# Design review: a nanobody against a Companilactobacillus bacteriocin immunity protein

The starting design is a 126-residue nanobody (VHH) modelled against a bacteriocin immunity protein from Companilactobacillus, possibly one domain of the full protein. All structures here are computed, and every gain, loss or neutral effect is an estimate rather than a measurement. Residues are numbered sequentially along each chain, not by an antibody scheme.

Target: MKYNKETADKILKLTNECLDDPEISSDEKLNSLLGELNQKVKYQKRFKNSTGLRKQVGKYVRKHGFQMPQKLSDLLEALSEANANSGSKRNWLSGFQN

Starting design: QVQLVESGGGLVQAGGSLRLSCAASGNTRGIEGAGWYRQTPGSQRELVATIENVFGKKAGNTNYVDSVKGRFTISGDNAKNTVYLQMSSLKPEDTAVYYCNLLSEDGSEYGIKVYWGQGTQVTVSS

Co-folded model of the target and the binder:
Amino acid sequence: MKYNKETADKILKLTNECLDDPEISSDEKLNSLLGELNQKVKYQKRFKNSTGLRKQVGKYVRKHGFQMPQKLSDLLEALSEANANSGSKRNWLSGFQN
Amino acid sequence: QVQLVESGGGLVQAGGSLRLSCAASGNTRGIEGAGWYRQTPGSQRELVATIENVFGKKAGNTNYVDSVKGRFTISGDNAKNTVYLQMSSLKPEDTAVYYCNLLSEDGSEYGIKVYWGQGTQVTVSS
Repeated sequence: MKYNKETADKILKLTNECLDDPEISSDEKLNSLLGELNQKVKYQKRFKNSTGLRKQVGKYVRKHGFQMPQKLSDLLEALSEANANSGSKRNWLSGFQN
Repeated sequence: QVQLVESGGGLVQAGGSLRLSCAASGNTRGIEGAGWYRQTPGSQRELVATIENVFGKKAGNTNYVDSVKGRFTISGDNAKNTVYLQMSSLKPEDTAVYYCNLLSEDGSEYGIKVYWGQGTQVTVSS
């Protein structure tokens, strides 16, 4: 269930890009969940509240005219890939050179 | 994957009407909403209308930009997997390329996606 270093670093980078984007971070609940994601991945190398984050992203998208910022989309994809690979330790794509 | 094709654009005189269609194909499970947007050269794409629960038996909330309220209506037809924009009382300033999108939430971990069409031109002559 823990992410390897390369995966964790990718998720942290994308999470911080979202936290630094006023379009995204102005949503208080989403910003709080992104902060939790940052802390969990940074200190525990895992994030278990995928349902909460997914639901809040859905609310964000509806409030913003059904538009998904690319940074947020990239983060969700990275999380999906990381969680799909965590049980098998096959992190070759997410740890691969960007 | 979901693919979207817009149609129904064209040339129309001011005061006229058009109905835009946005046909969805592929795996349309989990579609939770739709929107129409428009863009003129040199500008960013702007919201025109959104509709929640577009393919449900009872469609949800709609929202419109102020400049089209009372003139445009967004709707869906779940039997045809198609979203419509009924435009009436058209004005030259409505001239743009119109795009549709769909919000998909399939319930999987991080399964939220937005799909876009390629657009259809609407030209309103004075």

The binder lays its CDR3 along the target's helices. Its Y110 rests against target S50, L76, L79 and S80, while E109 hydrogen-bonds to target S50 and N83. Binder I112 lies on target R54, V57 and M68, and V114 also reaches M68. Binder L103 covers target V61, R62 and F66, and E105 forms a salt bridge with R62.

The rest of the interface involves a target loop. Binder Y37 and N101 hydrogen-bond to its backbone at G65 and F66 respectively, while binder T50 touches G65 and W116 touches Q67. This design is the current lead as the trials begin.

Trial 1. Y110N, I112M and V114L, all in CDR3, together give a large predicted loss. The variant has no reliable pose, so its contacts cannot be read. Asparagine removes the ring that lay against target L76 and L79, and the other replacements reshape the side chains beside target M68. Any of these could unseat the loop, and the trial does not separate them.

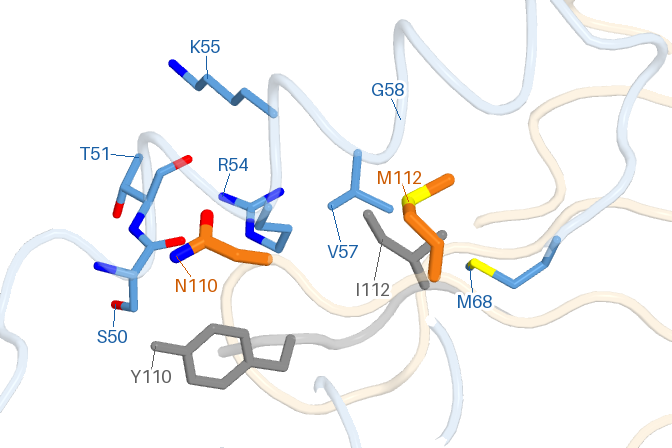
Y110N and I112M, with the variant laid onto the earlier pose near target S50, R54, V57 and M68; old side chains are gray, new ones orange and target residues blue. The close-ups each come from a single predicted structure, whose polar contacts are dashed; the text follows the consensus of the predictions, so the two can differ.

Trial 2. E109P with Y110F is expected to help, and the pair becomes the current lead. Proline gives up the glutamate's hydrogen bonds to target S50 and N83 and only grazes that surface. F110 keeps the tyrosine's contacts and adds target F47 and L53. Without a hydroxyl, the ring may settle more easily into this largely hydrophobic pocket, and proline may stiffen the loop beside it. Neither replacement can be credited alone.

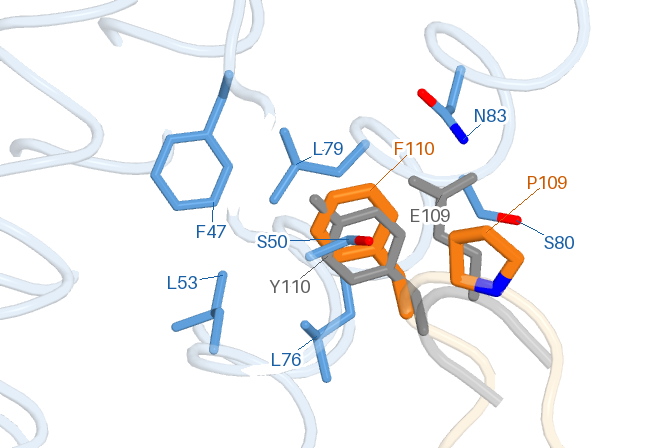
Y110F and E109P beside target F47, S50, L53, L76, L79, S80 and N83.

Trial 3. G107A with F110W is inferior to the current lead by the score. Binder G107 brushes target R54, whereas alanine makes no consistent contact. Tryptophan touches the same target residues as phenylalanine, so the contacts do little to explain the loss. The larger ring may fit less comfortably, or the CDR3 turn may be strained without its glycine.

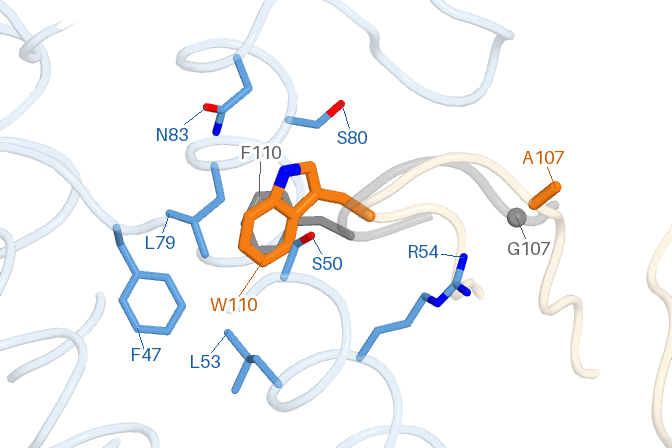
F110W and G107A near target F47, S50, L53, R54, L79 and N83.

Trial 4. F110I and I112R are expected to hurt badly. No dependable pose emerges. Isoleucine is hydrophobic, but it is shorter than phenylalanine and branches close to the backbone, so it may not fill the pocket. Arginine puts a positive charge where binder I112 lay against target V57, M68 and the positively charged R54. Both are plausible causes.

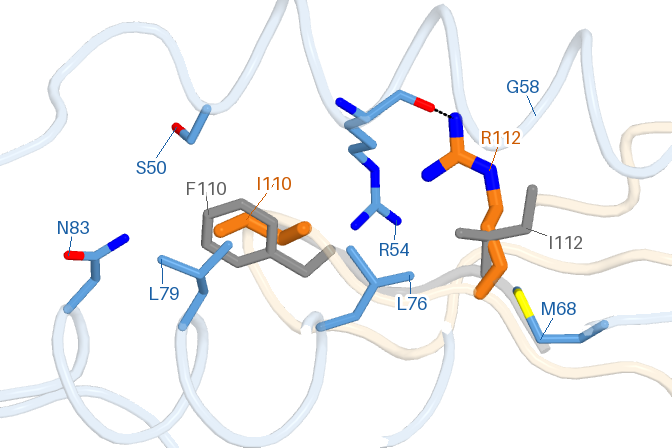
F110I and I112R with target S50, R54, M68, L76, L79 and N83.

Trial 5. G35W, in CDR1, brings a large predicted loss on its own. Tryptophan presses on target F66, which glycine only skims, and binder F110 picks up target W92. However, binder N101 loses its hydrogen bond to the F66 backbone, and L103 comes away from target V61 and R62. The bulky ring appears to take up room the target loop needs, so its new contact comes at the cost of established ones.

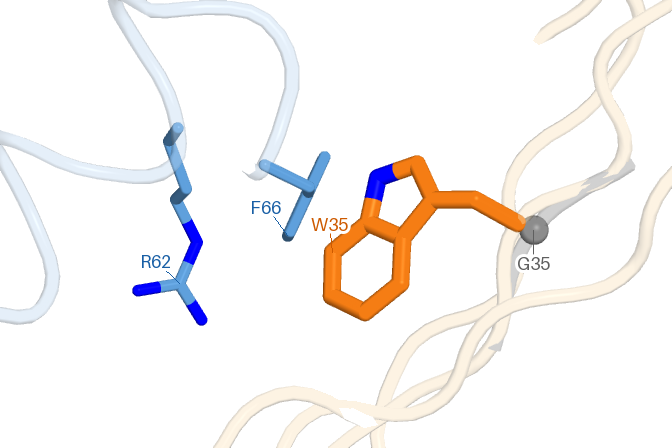
G35W beside target R62 and F66, with the old binder laid onto the new pose.

Trial 6. E105D, in CDR3, is a predicted gain and is carried into the current lead. The shorter acid changes partners, leaving target R62 to rest against target R54 and form a salt bridge there. Binder E32 and E52 now pair with R62. Both target arginines therefore have acidic partners, which may account for the gain.

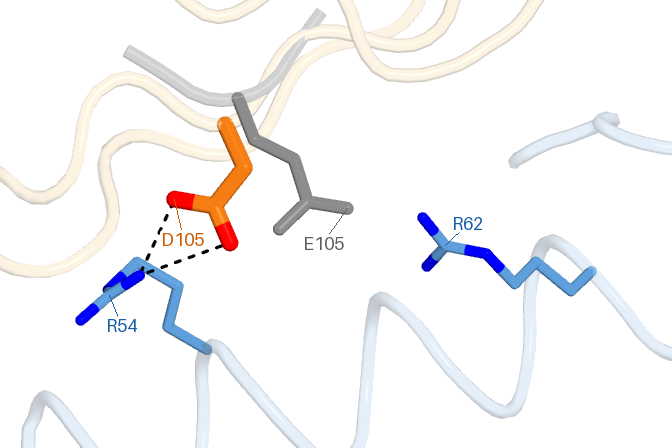
E105D with target R54 and R62.

Trial 7. The combination of E32L in CDR1, E52A in CDR2 and L103A in CDR3 is superior by the score and becomes the current lead. Both salt bridges to target R62 disappear. L32 instead lies against target F66, A52 only skirts that ring, and A103 keeps target V61 and F66 while releasing R62. Elsewhere, binder T50, I112 and V114 gain contact with target G65, V61 and Q67 respectively. Close hydrophobic packing around F66 seems to be worth more than pairing with R62, although the share of each replacement is unknown.

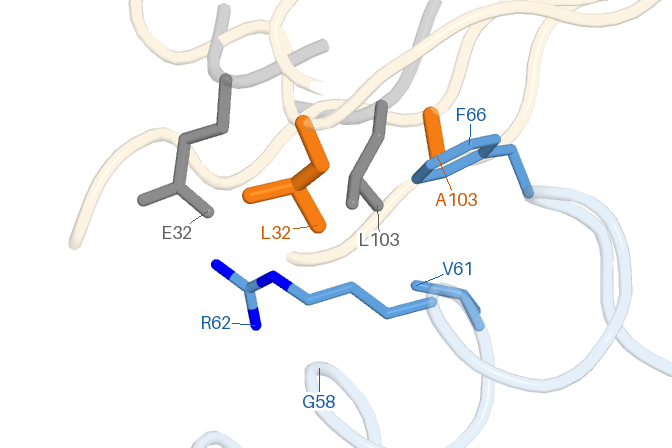
L103A and E32L near target G58, V61, R62 and F66.

Trial 8. A52D makes no appreciable predicted difference, so the current lead keeps alanine. Aspartate makes fuller contact with target F66, and binder I112 adds target G58 and M68. No salt bridge to target R62 returns. An acid has little to offer an aromatic ring, and position 52 seems to tolerate it without benefiting.

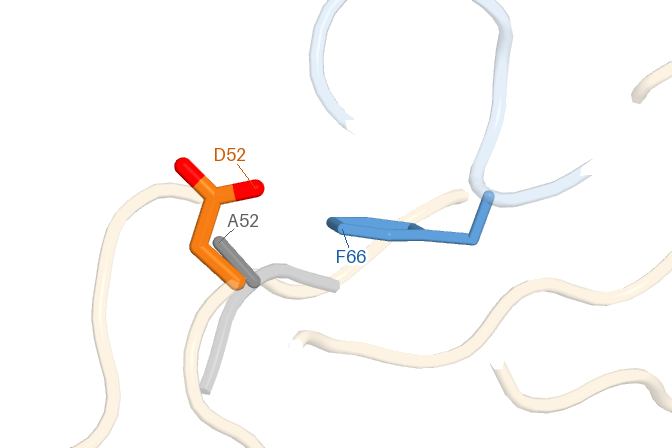
A52D beside target F66.

Trial 9. N101H with I112V, both in CDR3, is level with the current lead by the score and is not kept. Histidine hydrogen-bonds to the target backbone at G65 instead of F66, and leans on F66. Binder Y37 shifts its own bond from G65 to target Q67. Valine retains the isoleucine's contacts with target R54, V57 and V61. The loop's hydrogen bonds are rearranged and the hydrophobic contact survives, which is consistent with an even trade.

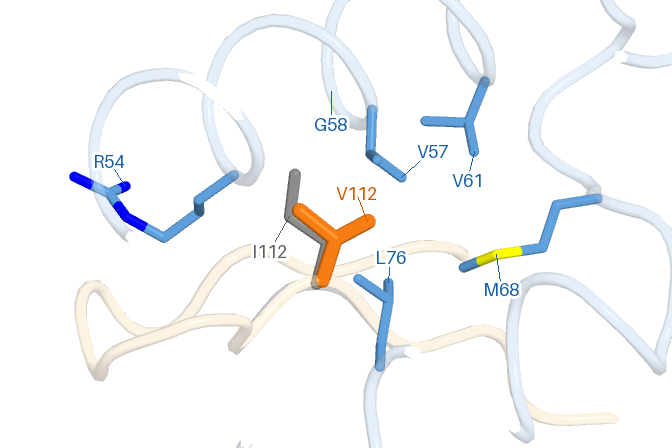
I112V among target R54, V57, G58, V61 and M68.

Trial 10. A52G, D105T and F110M produce a large predicted loss. Glycine, like alanine, hardly meets target F66. Threonine gives up the salt bridge to target R54, and methionine stays in the pocket but loses target F47 and N83. Binder I112 also trades target V61 for M68. A lost charge pair and a less completely filled pocket could both contribute.

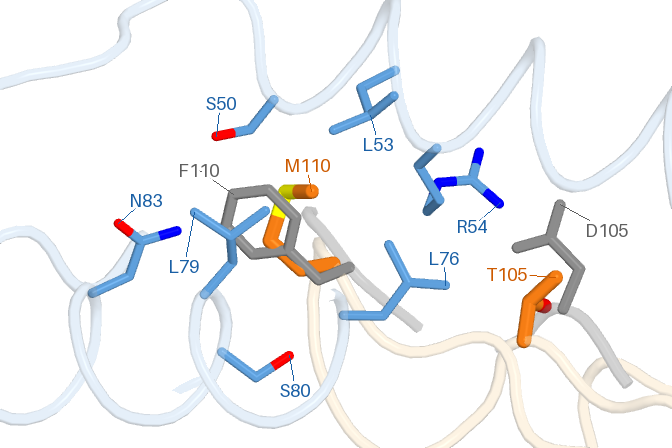
F110M and D105T with target S50, L53, R54, L76, L79, S80 and N83.

Trial 11. G107W leaves the prediction essentially unchanged, and the current lead keeps glycine. Tryptophan lies against target R54, which glycine only brushes, and binder I112 adds target G58. Aromatic rings often pair well with arginine, but no advantage shows here. Position 107 evidently has room for a large side chain, which makes a strict need for glycine an unlikely explanation of trial 3.

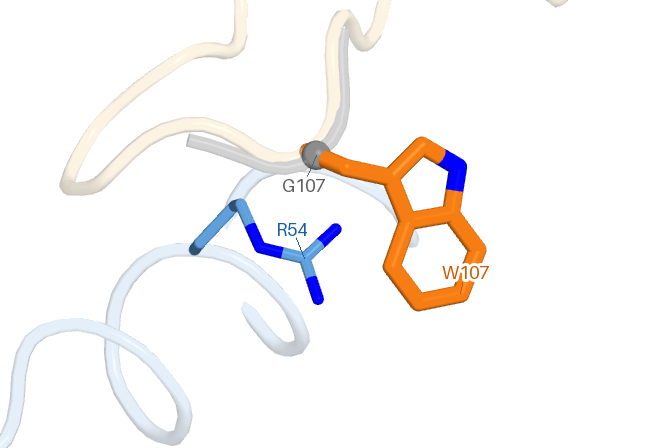
G107W beside target R54.

Trial 12. G33K in CDR1 with F110T is far inferior by the score. The variant cannot be placed on the target with confidence. Lysine introduces a long, charged side chain where glycine sat at the edge of target F66, and threonine removes the ring from the pocket between the target's helices. Disturbing both regions at once may leave too little to hold the pose.

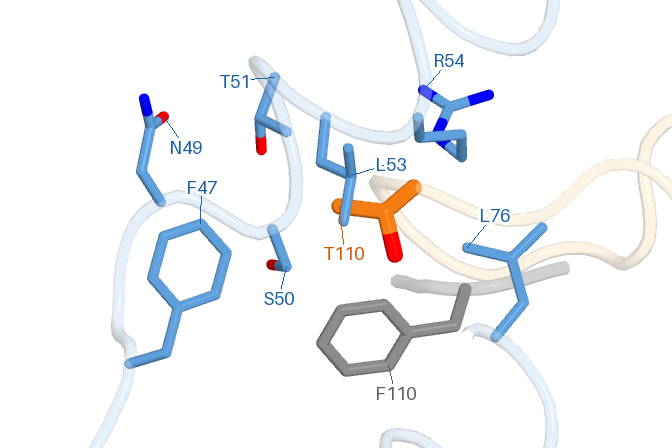
F110T, with the variant laid onto the earlier pose near target F47, S50, L53, R54 and L76.

Trial 13. D105T alone is expected to hurt. Threonine has no charge to pair with target R54 and scarcely reaches it. Binder S108 gains hydrogen bonds to target R54 and S80, but F110 loses target L76 and S80, and I112 exchanges target V61 for M68. The aspartate thus seems to help seat CDR3 as well as supply a salt bridge. The loss is smaller than in trial 10, suggesting that A52G, F110M or both did further harm there.

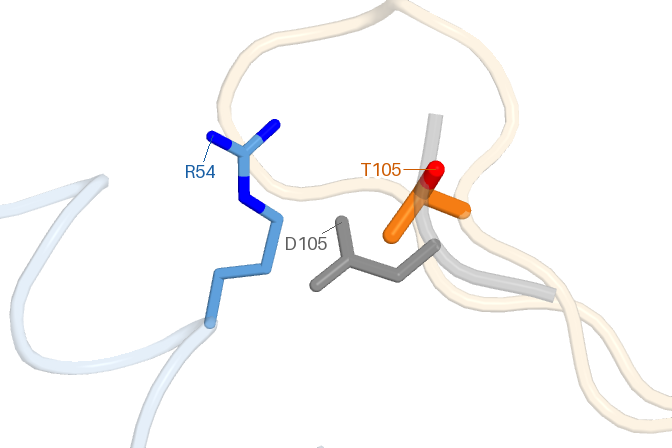
D105T beside target R54.

Trial 14. G33F with F110V gives a large predicted loss. The binder adopts a different pose. F33 contacts target F66, L93, F96 and Q97, while V110 keeps only L76 from the old pocket and meets target E77 and W92. These contacts belong to another, less favorable arrangement, so they are no evidence that a ring at position 33 would improve the original one.

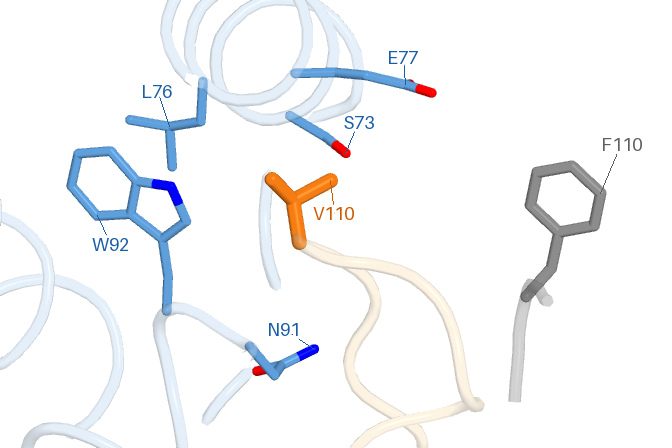
F110V near target L76, E77 and W92, with the old binder laid onto the new pose.

Trial 15. L102Y and F110R, both in CDR3, are expected to hurt greatly. Tyrosine remains as marginal to target F66 as leucine is. Arginine loses the pocket contacts apart from a glancing touch on target S80, and binder D105 and I112 both lose their packing against target R54. A charged group is poorly suited to a leucine-lined pocket, making F110R the likelier cause, though it is not isolated.

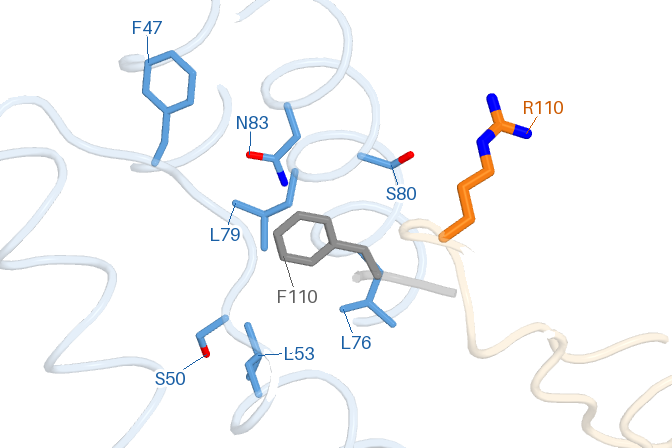
F110R with target F47, S50, L53, L76, L79, S80 and N83.

Trial 16. F110T by itself is a predicted loss. Threonine still touches target L76, L79 and S80, but no longer reaches F47, S50, L53 or N83. New contacts from binder P109 to target S50 and from I112 to target M68 do not compensate. This supports the value of a ring that spans the pocket. Because the pose survives and the loss is milder than in trial 12, G33K probably added to the damage there.

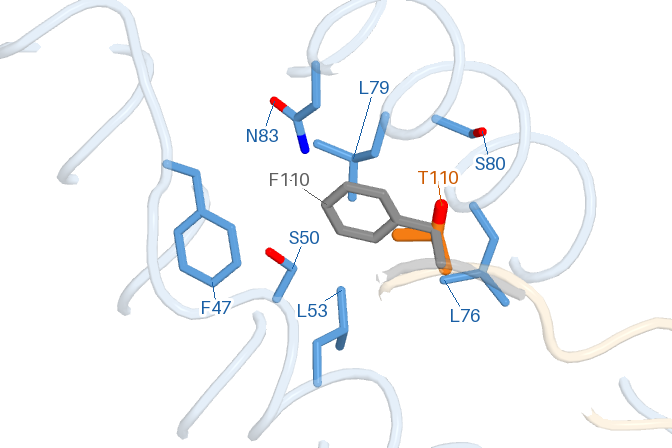
F110T with target F47, S50, L53, L76, L79, S80 and N83.

The best design overall is the one from trial 7, carrying E32L, E52A, L103A, E105D, E109P and Y110F. It is far superior to the start by the score, and its interface is predicted with confidence.

Final design: QVQLVESGGGLVQAGGSLRLSCAASGNTRGILGAGWYRQTPGSQRELVATIANVFGKKAGNTNYVDSVKGRFTISGDNAKNTVYLQMSSLKPEDTAVYYCNLASDDGSPFGIKVYWGQGTQVTVSS

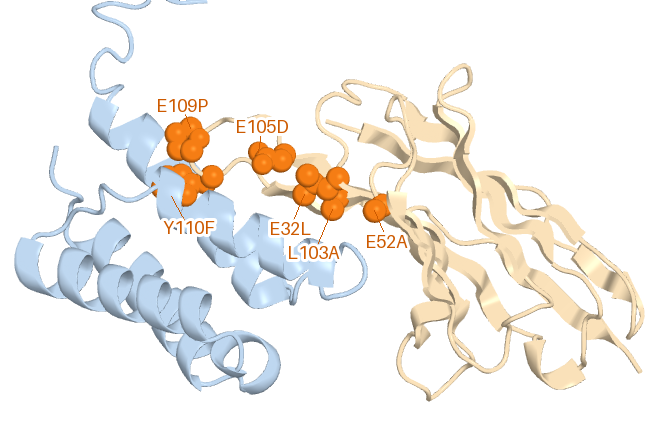
The final complex, with the target pale blue, the binder pale orange and side chains that differ from the start as orange spheres.

The predictions favor phenylalanine at binder position 110, spanning the pocket formed by target F47, S50, L53, L76, L79, S80 and N83, with proline beside it at 109. Every variant that replaces this phenylalanine fares worse, although only threonine is tested alone. They also favor aspartate at 105, paired with target R54, and a branched hydrophobic residue at 112 against target R54, V57 and V61. Binder V114 continues that surface onto target Q67 and M68.

Around target F66, the favored combination is leucine at binder position 32 with alanines at 52 and 103. Binder Y37 and N101 supply hydrogen bonds to the loop's backbone, and T50 rests against it. Salt bridges to target R62 appear dispensable, and extra contact from positions 52 or 107 brings no predicted gain.

The predictions argue against bulk at binder position 35, loss of the acid at 105, and small or charged residues at 110. Large side chains at 33 and arginine at 112 are also suspect, though they appear only alongside replacements of F110.